# Reading an Interface: Binder Substitutions Against a Pectinesterase

The target is a pectinesterase from the Cannabaceae, the plant family of hemp and hop; the sequence may be one domain of the protein. Enzymes of this class remove methyl ester groups from pectin in plant cell walls.

Target: MAASSVVIRVAQDGSGDFRTVQDAIDSVPLCNTRRTVIRLSPGIYRQPVYVPKTKNLITLAGLNPEDTVLTWNNTATRIEHHQASRVIGTGTFGCGSTIVEGEDFIAENITFENSSPEGSGQAVAIRVTADRCAFYNCRFLGWQVCPLFLGCKSFAGWIL

Starting binder: QQRRVELWIERVIISRGQSLLIVDRARVNGRDYDPEPEYFEPDDEEYRELVRRNPGIPDEVGNRYVFLRLRPAQ

Computed backbone of the complex, before any changes:
């Protein structure tokens, strides 16, 4: 039997299923086996985002990266999250505004931003340590190193 | 001299067998740069040296890595 996809809508004005991205992620079943598309209405979502390793096959789909922004301001030395540091890590590893540990993750048409002010040290936009992940038409903003921290213990960065 | 980095990425694909990074545009502190992806295997000596020289880069083992070189736009 082929699995069908699930669609969850996020809209800050309450017109969707949830107002926040994290609430939509939290609604996905543990040990998820169905491609679950979380569609984000345009907006600036000021919150940390965590996709746990128990929630695979999540797609985050924005309308376009100019209008659909996930942003937070954690740094390597200051991390605020609903999750304990034992879960998300510390330092550069734990400071991503978005952290993805669930496999088969897809993101489309989204800006991932770390909005920490200048002088804050390392401030990562997104950390991905899950396998089989893909990003399409996305924008990433942060402080060097603002890398896509991708793949099973992989790292992408800048060499000047 | 912290650098504010903006990347517009057409496509990133990460799997154990293949990684792909296609960057449309890179901007650092408001200036455009030409991005040049460079790929390394985990046991590559050049990669290990690059990590040593760049202390902000987390030391990870087990996967292929991508570094972007940024050249000033012409």
């Amino acid at each position: 039997m082929a699995a069908s996809s699930v669609v969850i809508r996020v809209a800050q004005d309450g017109s969707g299923d949830f107002r926040t991205v994290q609430d939509a992620i939290d609604s996905v079943p543990l040990c998820n086996t169905r491609r679950t598309v979380i569609r984000l209405s345009p907006g600036i979502y000021r919150q940390p985002v965590y996709v746990p390793k128990t929630k695979n096959l999540i797609t985050l789909a924005g309308l376009n990266p100019e209008d659909t922004v996930l942003t937070w301001n954690n740094t390597a030395t200051r991390i605020e999250h609903h999750q304990a540091s034992r879960v998300i890590g510390t330092g550069t590893f734990g400071c991503g505004s978005t952290i993805v540990e669930g496999e088969d993750f897809i993101a489309e048409n989204i800006t991932f931003e770390n909005s920490s002010p200048e002088g804050s040290g390392q401030a990562v936009a997104i950390r991905v340590t899950a396998d089989r992940c893909a990003f399409y038409n996305c924008r990433f903003l942060g402080w060097q190193v603002c890398p896509l921290f991708l793949g099973c213990k992989s790292f992408a960065g800048w060499i000047l | 001299q912290q650098r504010r980095v903006e990347l517009w990425i057409e496509r990133v694909i990460i799997s154990r067998g293949q990684s792909l990074l296609i960057v449309d545009r890179a901007r650092v502190n408001g200036r455009d740069y030409d991005p040049e992806p460079e790929y390394f295997e985990p046991d590559d000596e050049e990669y290990r040296e690059l990590v040593r020289r760049n202390p902000g880069i987390p030391d990870e083992v087990g996967n292929r890595y991508v570094f972007l070189r940024l050249r000033p736009a012409q």

The site is mostly strand and loop. One target strand, from Arg132 to Trp143, lies along the binder's first strand, and the two pair backbone to backbone. Around it are many aromatic side chains of the target, including Phe135, Phe140, Phe149, Phe155 and Trp158, with charged residues such as Glu113, Asp131 and Arg139 among them.

Nothing here was tested at the bench: both the structures and the outcomes are computed, the outcomes from a structure prediction model's confidence in the interface. Each candidate is compared with the reference, the best design so far, and replaces it only if predicted to be better.

## R4K

Arg4 sits in the binder's first strand. What happens if it becomes lysine, which keeps the positive charge?

Prediction: The substitution is expected to reduce affinity, and the reference stays. Arg4 forms a salt bridge with target Glu113, hydrogen-bonds to the backbone of target Asn114, and lies against the target's Leu141, Gly142 and Trp143. Lys4 keeps only the Trp143 contact. Charge alone seems not to be enough; arginine's larger, flatter end group probably serves this spot better.

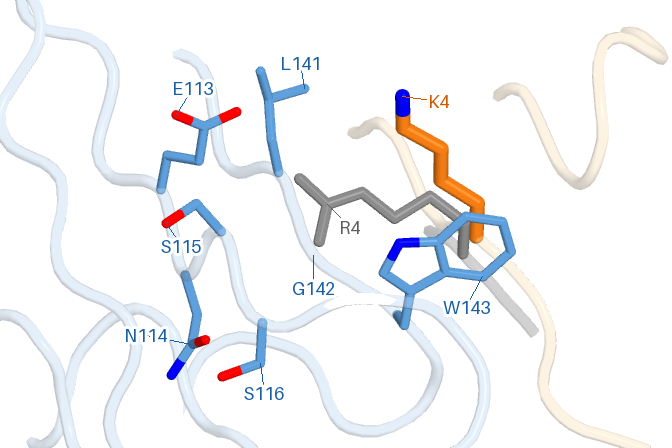
Close-up of R4K, with the old side chain in gray, the new one in orange, and target residues including Glu113, Asn114 and Trp143 in blue. In every panel, a dashed line is a polar contact in that particular model; only those that persist from model to model count as bonds in the text.

## Q1R + R4K + V5I

What if the same lysine arrives with arginine at position 1 and a slightly larger aliphatic residue at position 5?

Prediction: This candidate scores below the reference, which is kept. Residue 1 has no steady target contact before or after. Ile5 keeps what Val5 had, backbone pairing with target Gly142 and packing on target Gln144. Lys4 again loses the contacts with Glu113 and Asn114. Since R4K alone is also negative, it may account for much of the drop, but the other two substitutions are not isolated.

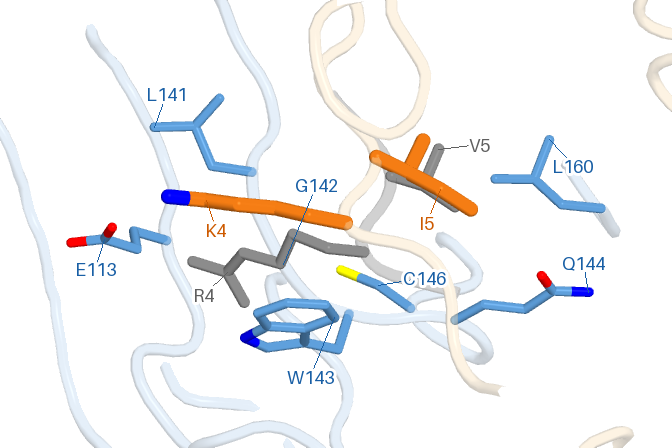
Close-up of V5I and R4K, with target residues including Glu113, Gly142, Trp143 and Gln144.

## V12Y

Val12 lies in the middle of the first strand's run along the target. Does a large aromatic side chain suit it?

Prediction: The predicted effect is negative, and the reference is unchanged. Tyr12 keeps the backbone pairing and packing with target Phe135 and even adds target Phe149. Elsewhere, Arg4 loses target Asn114 and Leu141, and Glu6 loses its salt bridge with target Arg139. The bulkier ring may disturb its neighbors by more than its new contact repays.

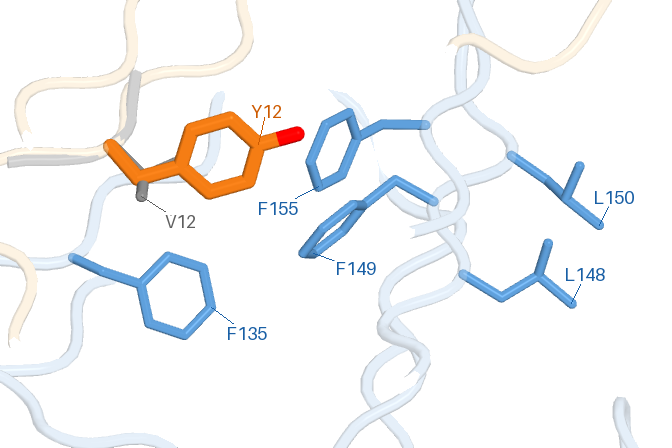
Close-up of V12Y, with target residues including Phe135, Phe149 and Phe155.

## L7I

Leu7 is also in the first strand. Is isoleucine, of equal size and similar greasiness, an even trade?

Prediction: No; the substitution is predicted to be damaging, so the reference holds. Backbone pairing with target Phe140 survives, while side-chain packing moves from target Trp158 to Phe140 and Ile159. Binder Gln2 loses a hydrogen bond to the backbone of target Gly121, and Leu70 leaves target Leu160, though Pro55 gains a backbone hydrogen bond to target Gln122. These mixed changes do not clearly explain the result.

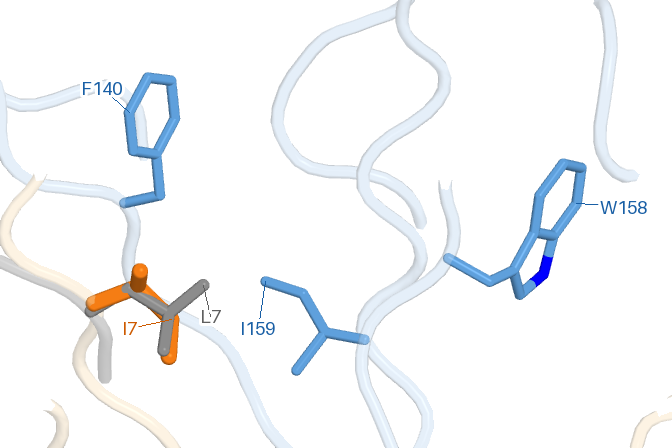
Close-up of L7I, with target residues Phe140, Trp158 and Ile159.

## N63K

Asn63 is in the binder's second helix. What does a longer, positively charged side chain do there?

Prediction: The substitution is predicted to be tolerated, scoring about level with the reference, which is not replaced. Asn63 only grazes target Cys152, Lys153 and Ser154; after a shift in the pose, Lys63 just reaches target Thr129. Binder Pro58 also gains contact with target Phe93. With such light contact either way, little probably depends on this side chain.

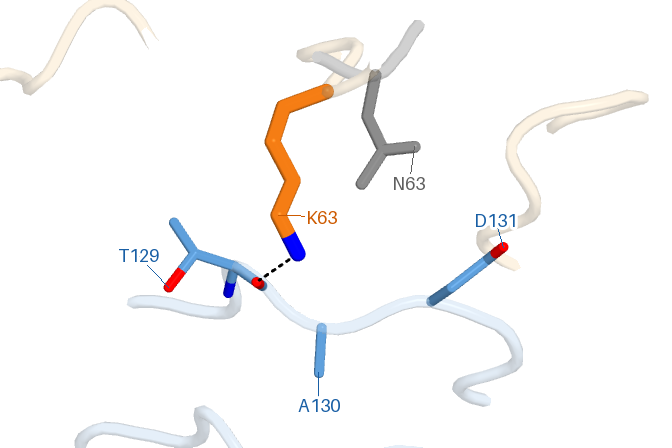
Close-up of N63K, the old binder laid onto the new pose, with target residues Thr129, Ala130 and Asp131.

## V5I + I9A + E10G

Three first-strand positions change together: one side chain grows slightly and two shrink. Can the strand accept that?

Prediction: This candidate scores above the reference and becomes the new one. All three positions keep their backbone pairing: Ile5 with target Gly142, Ala9 with target Asn137 and Cys138, and Gly10 with target Asn137. Ala9 still touches target Phe140, which binder Leu7 now reaches too. Ile5 and Arg3 lose packing on target Gln144, while Gln2 gains target Glu118 and Gly119. Smaller side chains at 9 and 10 seem compatible with the pairing, but the gain belongs to the trio, not to any one member.

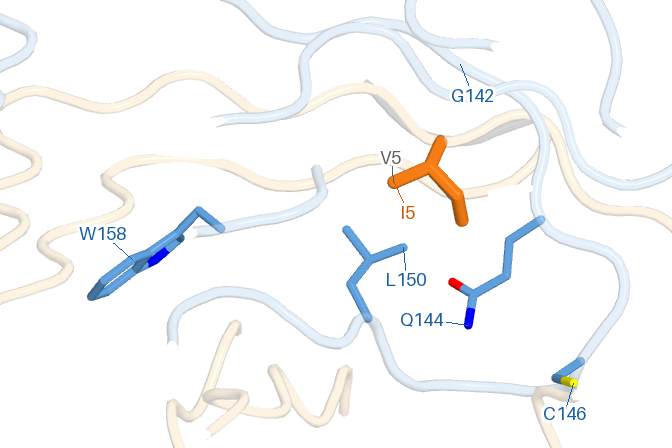
Close-up of V5I, with target residues including Gly142, Gln144 and Trp158.

## I5Q + I13N + L70V

Now two first-strand isoleucines turn polar, and a leucine near the binder's end is trimmed to valine. What follows?

Prediction: The predicted effect is strongly negative, and the reference remains. Gln5 keeps its pairing with target Gly142 and adds target Trp158; Val70 gains target Ile159. Ile13's packing on target Ala134, however, fades to passing contact from Asn13. The pose shifts, and binder Glu6 and Ala9 lose target Arg139 and Phe140. Polar groups may suit these greasy positions poorly, though the three effects cannot be separated.

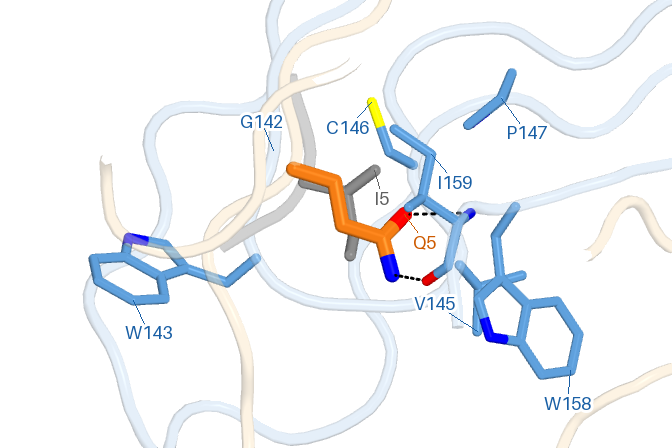
Close-up of I5Q, with target residues including Gly142, Trp143 and Trp158.

## I14A

Ile14 sits near the end of the first strand. How much does its side chain matter if the backbone stays put?

Prediction: A great deal; the substitution is expected to reduce affinity sharply, and the reference stands. Ala14 keeps the backbone pairing with target Arg132 and Cys133 but loses Ile14's packing on target Val128 and Cys133. The pose also shifts, costing Glu6 its salt bridge with target Arg139 and Ile13 its contact with target Ala134. The likely reason is lost hydrophobic bulk.

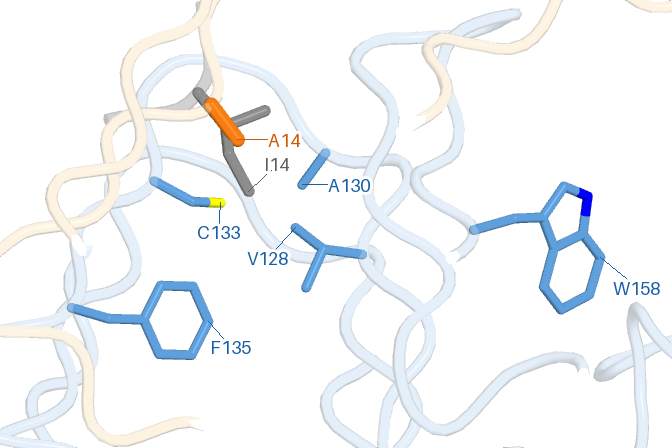
Close-up of I14A, with target residues including Val128, Cys133 and Phe135.

## R3Q + R53Y + G56Q

Arg3 is in the opening loop, Arg53 in the first helix and Gly56 in the loop after it. What if two arginines lose their charge and the glycine gains a side chain?

Prediction: The combination is predicted to be highly damaging, so it is set aside. Yet the listed contacts change little: Gln3 keeps its backbone pairing with target Gln144, Tyr53 newly brushes target Gln122, and Gln56 trades a light touch on target Thr92 for Thr90 and Phe93. Glu6 loses target Arg139. These contacts do not explain so large a drop.

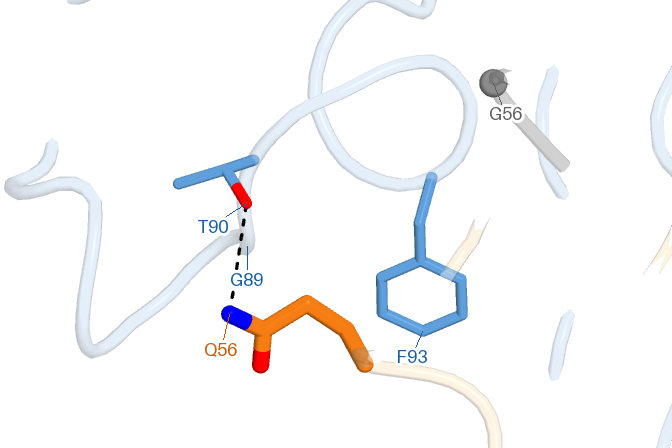
Close-up of G56Q, the old binder laid onto the new pose, with target residues Gly89, Thr90 and Phe93.

## R3Q

What does the substitution at position 3 do by itself?

Prediction: Almost nothing; it scores level with the reference, which is retained. Pairing with target Gln144 runs through the backbone and persists, while nearby Gln2 exchanges target Glu118 for Gly121 and Val145 as the pose shifts. The side chain's charge is apparently not essential here. The previous candidate's fall therefore more likely involves R53Y, G56Q or both.

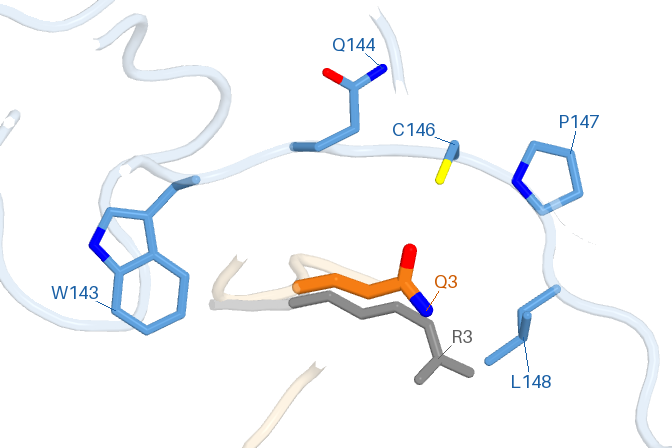
Close-up of R3Q, with target residues including Trp143, Gln144 and Pro147.

## G62M

Gly62 is in the second helix. Would a long hydrophobic side chain help it reach the target?

Prediction: The predicted effect is negative, and the reference does not change. Gly62 lightly touches target Ser154 and Phe155; Met62 lightly touches target Gly151 and Cys152 instead. Other binder residues gain contacts, including Val12 on target Trp158, while Gln2 loses target Gly119. Methionine's size may be awkward here, but the contacts do not settle it.

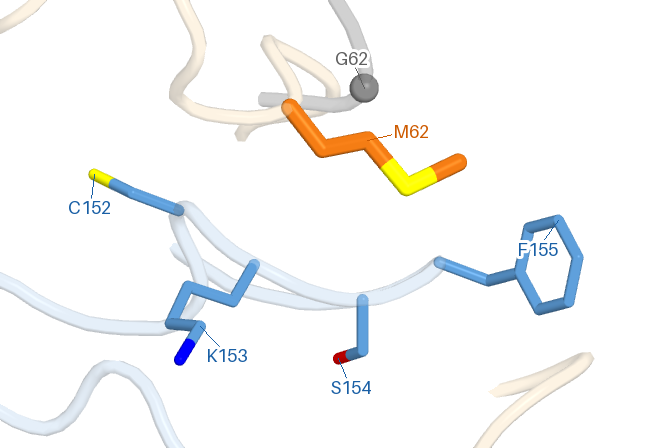
Close-up of G62M, with target residues Cys152, Lys153, Ser154 and Phe155.

## G10D + G17D + N54D

What if three negative charges are added, one in the first strand and two in loops?

Prediction: The set is predicted to be tolerated, with no real change, and is not carried forward. Asp10 keeps its backbone pairing with target Asn137, Asp17 touches nothing steadily, and Asp54 only brushes target Val145. Ile13 loses target Ala134, while Ile5 gains target Gln144. Positions 10 and 17 seem permissive, although opposing effects within the trio could cancel.

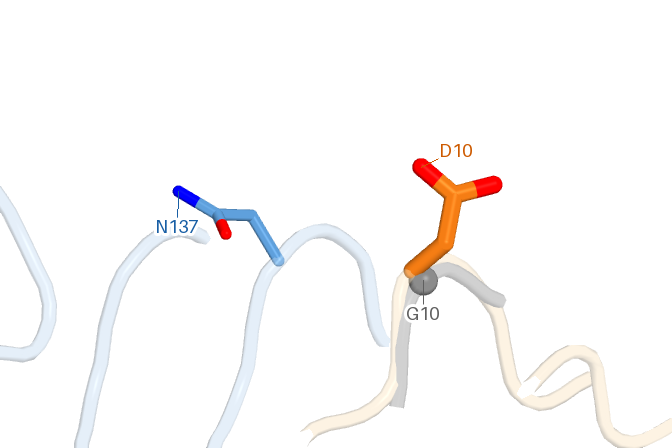
Close-up of G10D, with target residue Asn137.

## S19Q + G62M + R64N

Methionine 62 returns, now with a longer polar residue in the second strand and a shorter, uncharged one at helix position 64. Does the company change its fate?

Prediction: This candidate scores far below the reference, which stays. Gln19 gains a hydrogen bond to the backbone of target Ser154 and packs on target Ser154 and Phe155. Met62 loses steady contact, and Asn64 reaches target Lys153 rather than Arg64's Ser154 and Phe155. G62M alone is also negative, so it may contribute; how the rest divides is unknown.

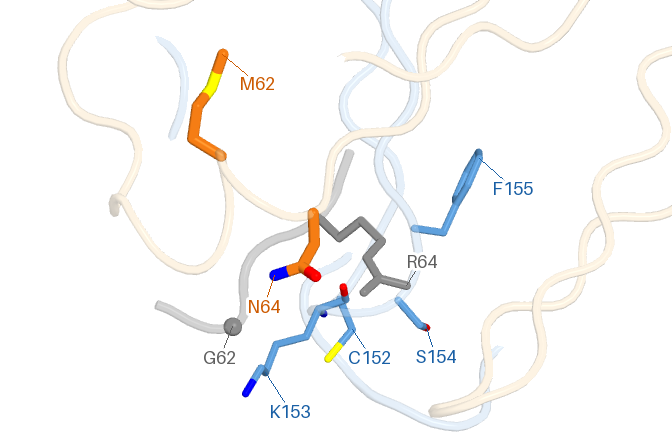
Close-up of R64N and G62M, with target residues Cys152, Lys153, Ser154 and Phe155.

## L21Y

Leu21, in the second strand, has no steady target contact. Can tyrosine make one?

Prediction: Barely, and the substitution is expected to reduce affinity, leaving the reference in place. Tyr21 only grazes target Phe155. Meanwhile Gln2 loses target Gly119, Glu6 loses target Arg139 and Ile13 loses target Ala134, against one gain, Ile5 on target Gln144. One faint aromatic contact probably does not offset those losses.

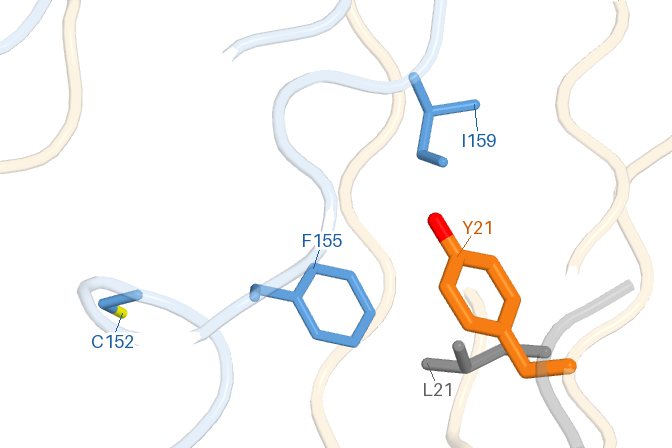
Close-up of L21Y, with target residues Cys152, Phe155 and Ile159.

## R3Q + N63D + L68D

Gln3 comes back with two new aspartates, one in the second helix and one replacing a leucine in the fourth strand. How does the set fare?

Prediction: It is predicted to be severely damaging, and the reference is kept. Gln3 holds its backbone pairing, Asp63 loses light contact with target Ser154 and Phe155, and residue 68 has no steady contact either way. R3Q alone is neutral, so suspicion falls on the aspartates. A charge in place of leucine could unsettle the binder itself, but no candidate isolates it.

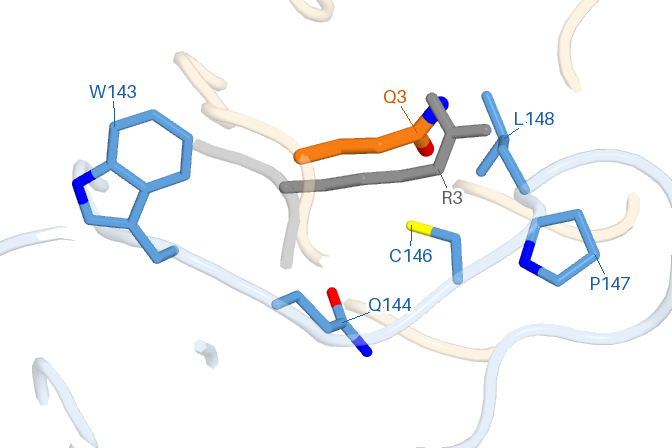
Close-up of R3Q, with target residues including Trp143, Gln144 and Pro147.

## F67R

Phe67 is in the fourth strand, without steady target contact in the reference. Is arginine a fair replacement?

Prediction: The substitution is predicted to be damaging, and the reference carries on. Arg67 lightly touches target Trp158, and other contacts appear: Leu50 on target Trp158, Asn54 on target Thr92, and a backbone pairing between Pro55 and target Thr92. Glu6 and Ile13 lose target Arg139 and Ala134. The contact changes alone do not explain the decline.

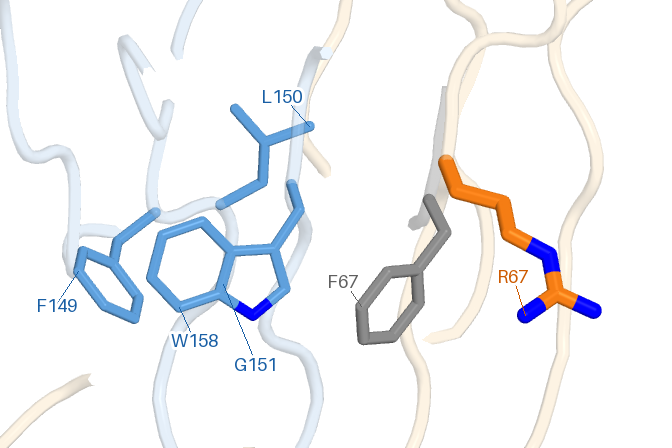
Close-up of F67R, with target residues including Phe149, Leu150 and Trp158.

## L50F

Leu50 is in the first helix and also lacks steady contact. What might an aromatic ring do there?

Prediction: The substitution is predicted to be advantageous, and this candidate becomes the reference. Phe50 packs on target Trp158. As the pose shifts, Arg3 and Ile5 pack on target Gln144, and Gln2 trades target Glu118 for Gly121. An aromatic residue meeting an aromatic residue is a plausible reason for the gain.

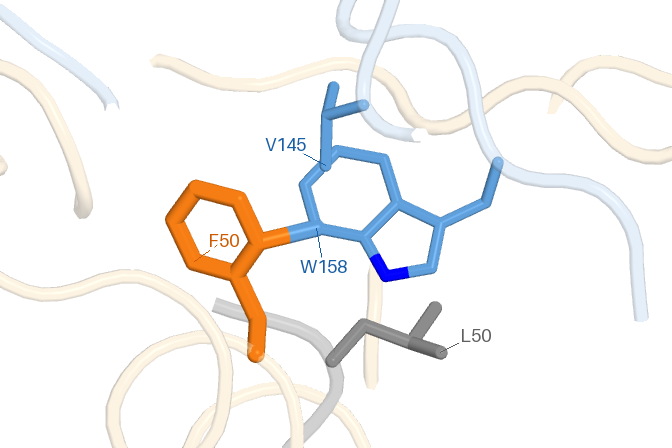
Close-up of L50F, the old binder laid onto the new pose, with target residues Val145 and Trp158.

## I14A + V51I + N54D

Alanine 14 is tried again, now beside a small change in the first helix and a new charge in the loop after it. Is the result different in this background?

Prediction: No; the candidate scores far below the reference, which is retained. Ala14 keeps its backbone pairing but loses packing on target Phe149. Residue 51 has no steady contact, and Asp54 keeps its hydrogen bond to target Thr92. Gln2 loses packing on target Gly119 and Gly121, and Arg4 loses its hydrogen bond to target Asn114. I14A is strongly negative alone too, so lost bulk at 14 is a likely contributor.

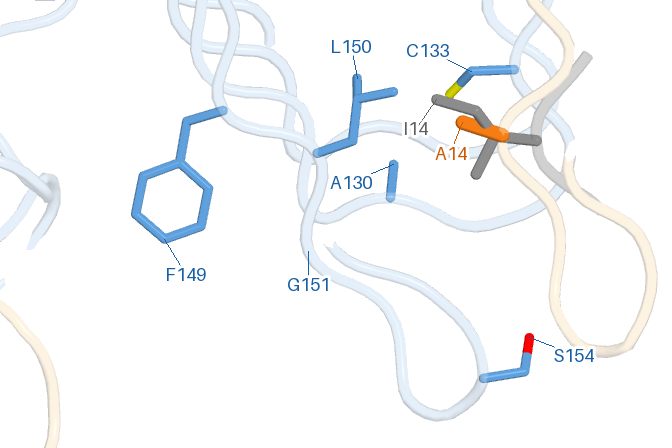
Close-up of I14A, with target residues including Cys133, Phe149 and Leu150.

## The Final Design

The best design is the last reference, which carries V5I + I9A + E10G + L50F. It is predicted to be far better than the starting binder.

Final binder: QQRRIELWAGRVIISRGQSLLIVDRARVNGRDYDPEPEYFEPDDEEYREFVRRNPGIPDEVGNRYVFLRLRPAQ

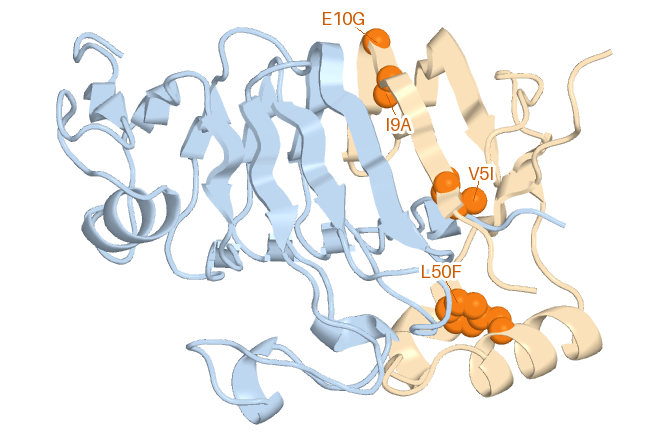
The whole final complex, with the target in pale blue, the binder in pale orange, and side chains that differ from the start as orange spheres.

## What This Target Wants From a Binder

The predictions favor a first strand that pairs backbone to backbone with the target from Arg132 to Gly142. Pairing is not sufficient, though: V12Y, L7I and I14A all keep it and still score lower.

Position 4 favors arginine, which can engage target Glu113 and Asn114 together; lysine falls short both times. Position 14 needs a bulky hydrophobic side chain, since alanine does badly alone and in combination. Leucine at 7 and valine at 12 are preferred to the single alternatives tried. Isoleucine at 5, alanine at 9 and glycine at 10 work as a set, without proof of which matters most. Position 50 favors phenylalanine, facing target Trp158.

Some places are forgiving. Position 3 accepts glutamine, and 63 accepts lysine. Aspartate at 10 and 17 passes within a neutral trio, while aspartate at 54 remains unresolved.

What to avoid is methionine at 62, tyrosine at 21 and arginine at 67. More tentatively, because the substitutions came in groups, the predictions also caution against polar residues at 5 and 13 and aspartate at 68. A new contact is not a gain in itself: several candidates add contacts and are still predicted to bind less well.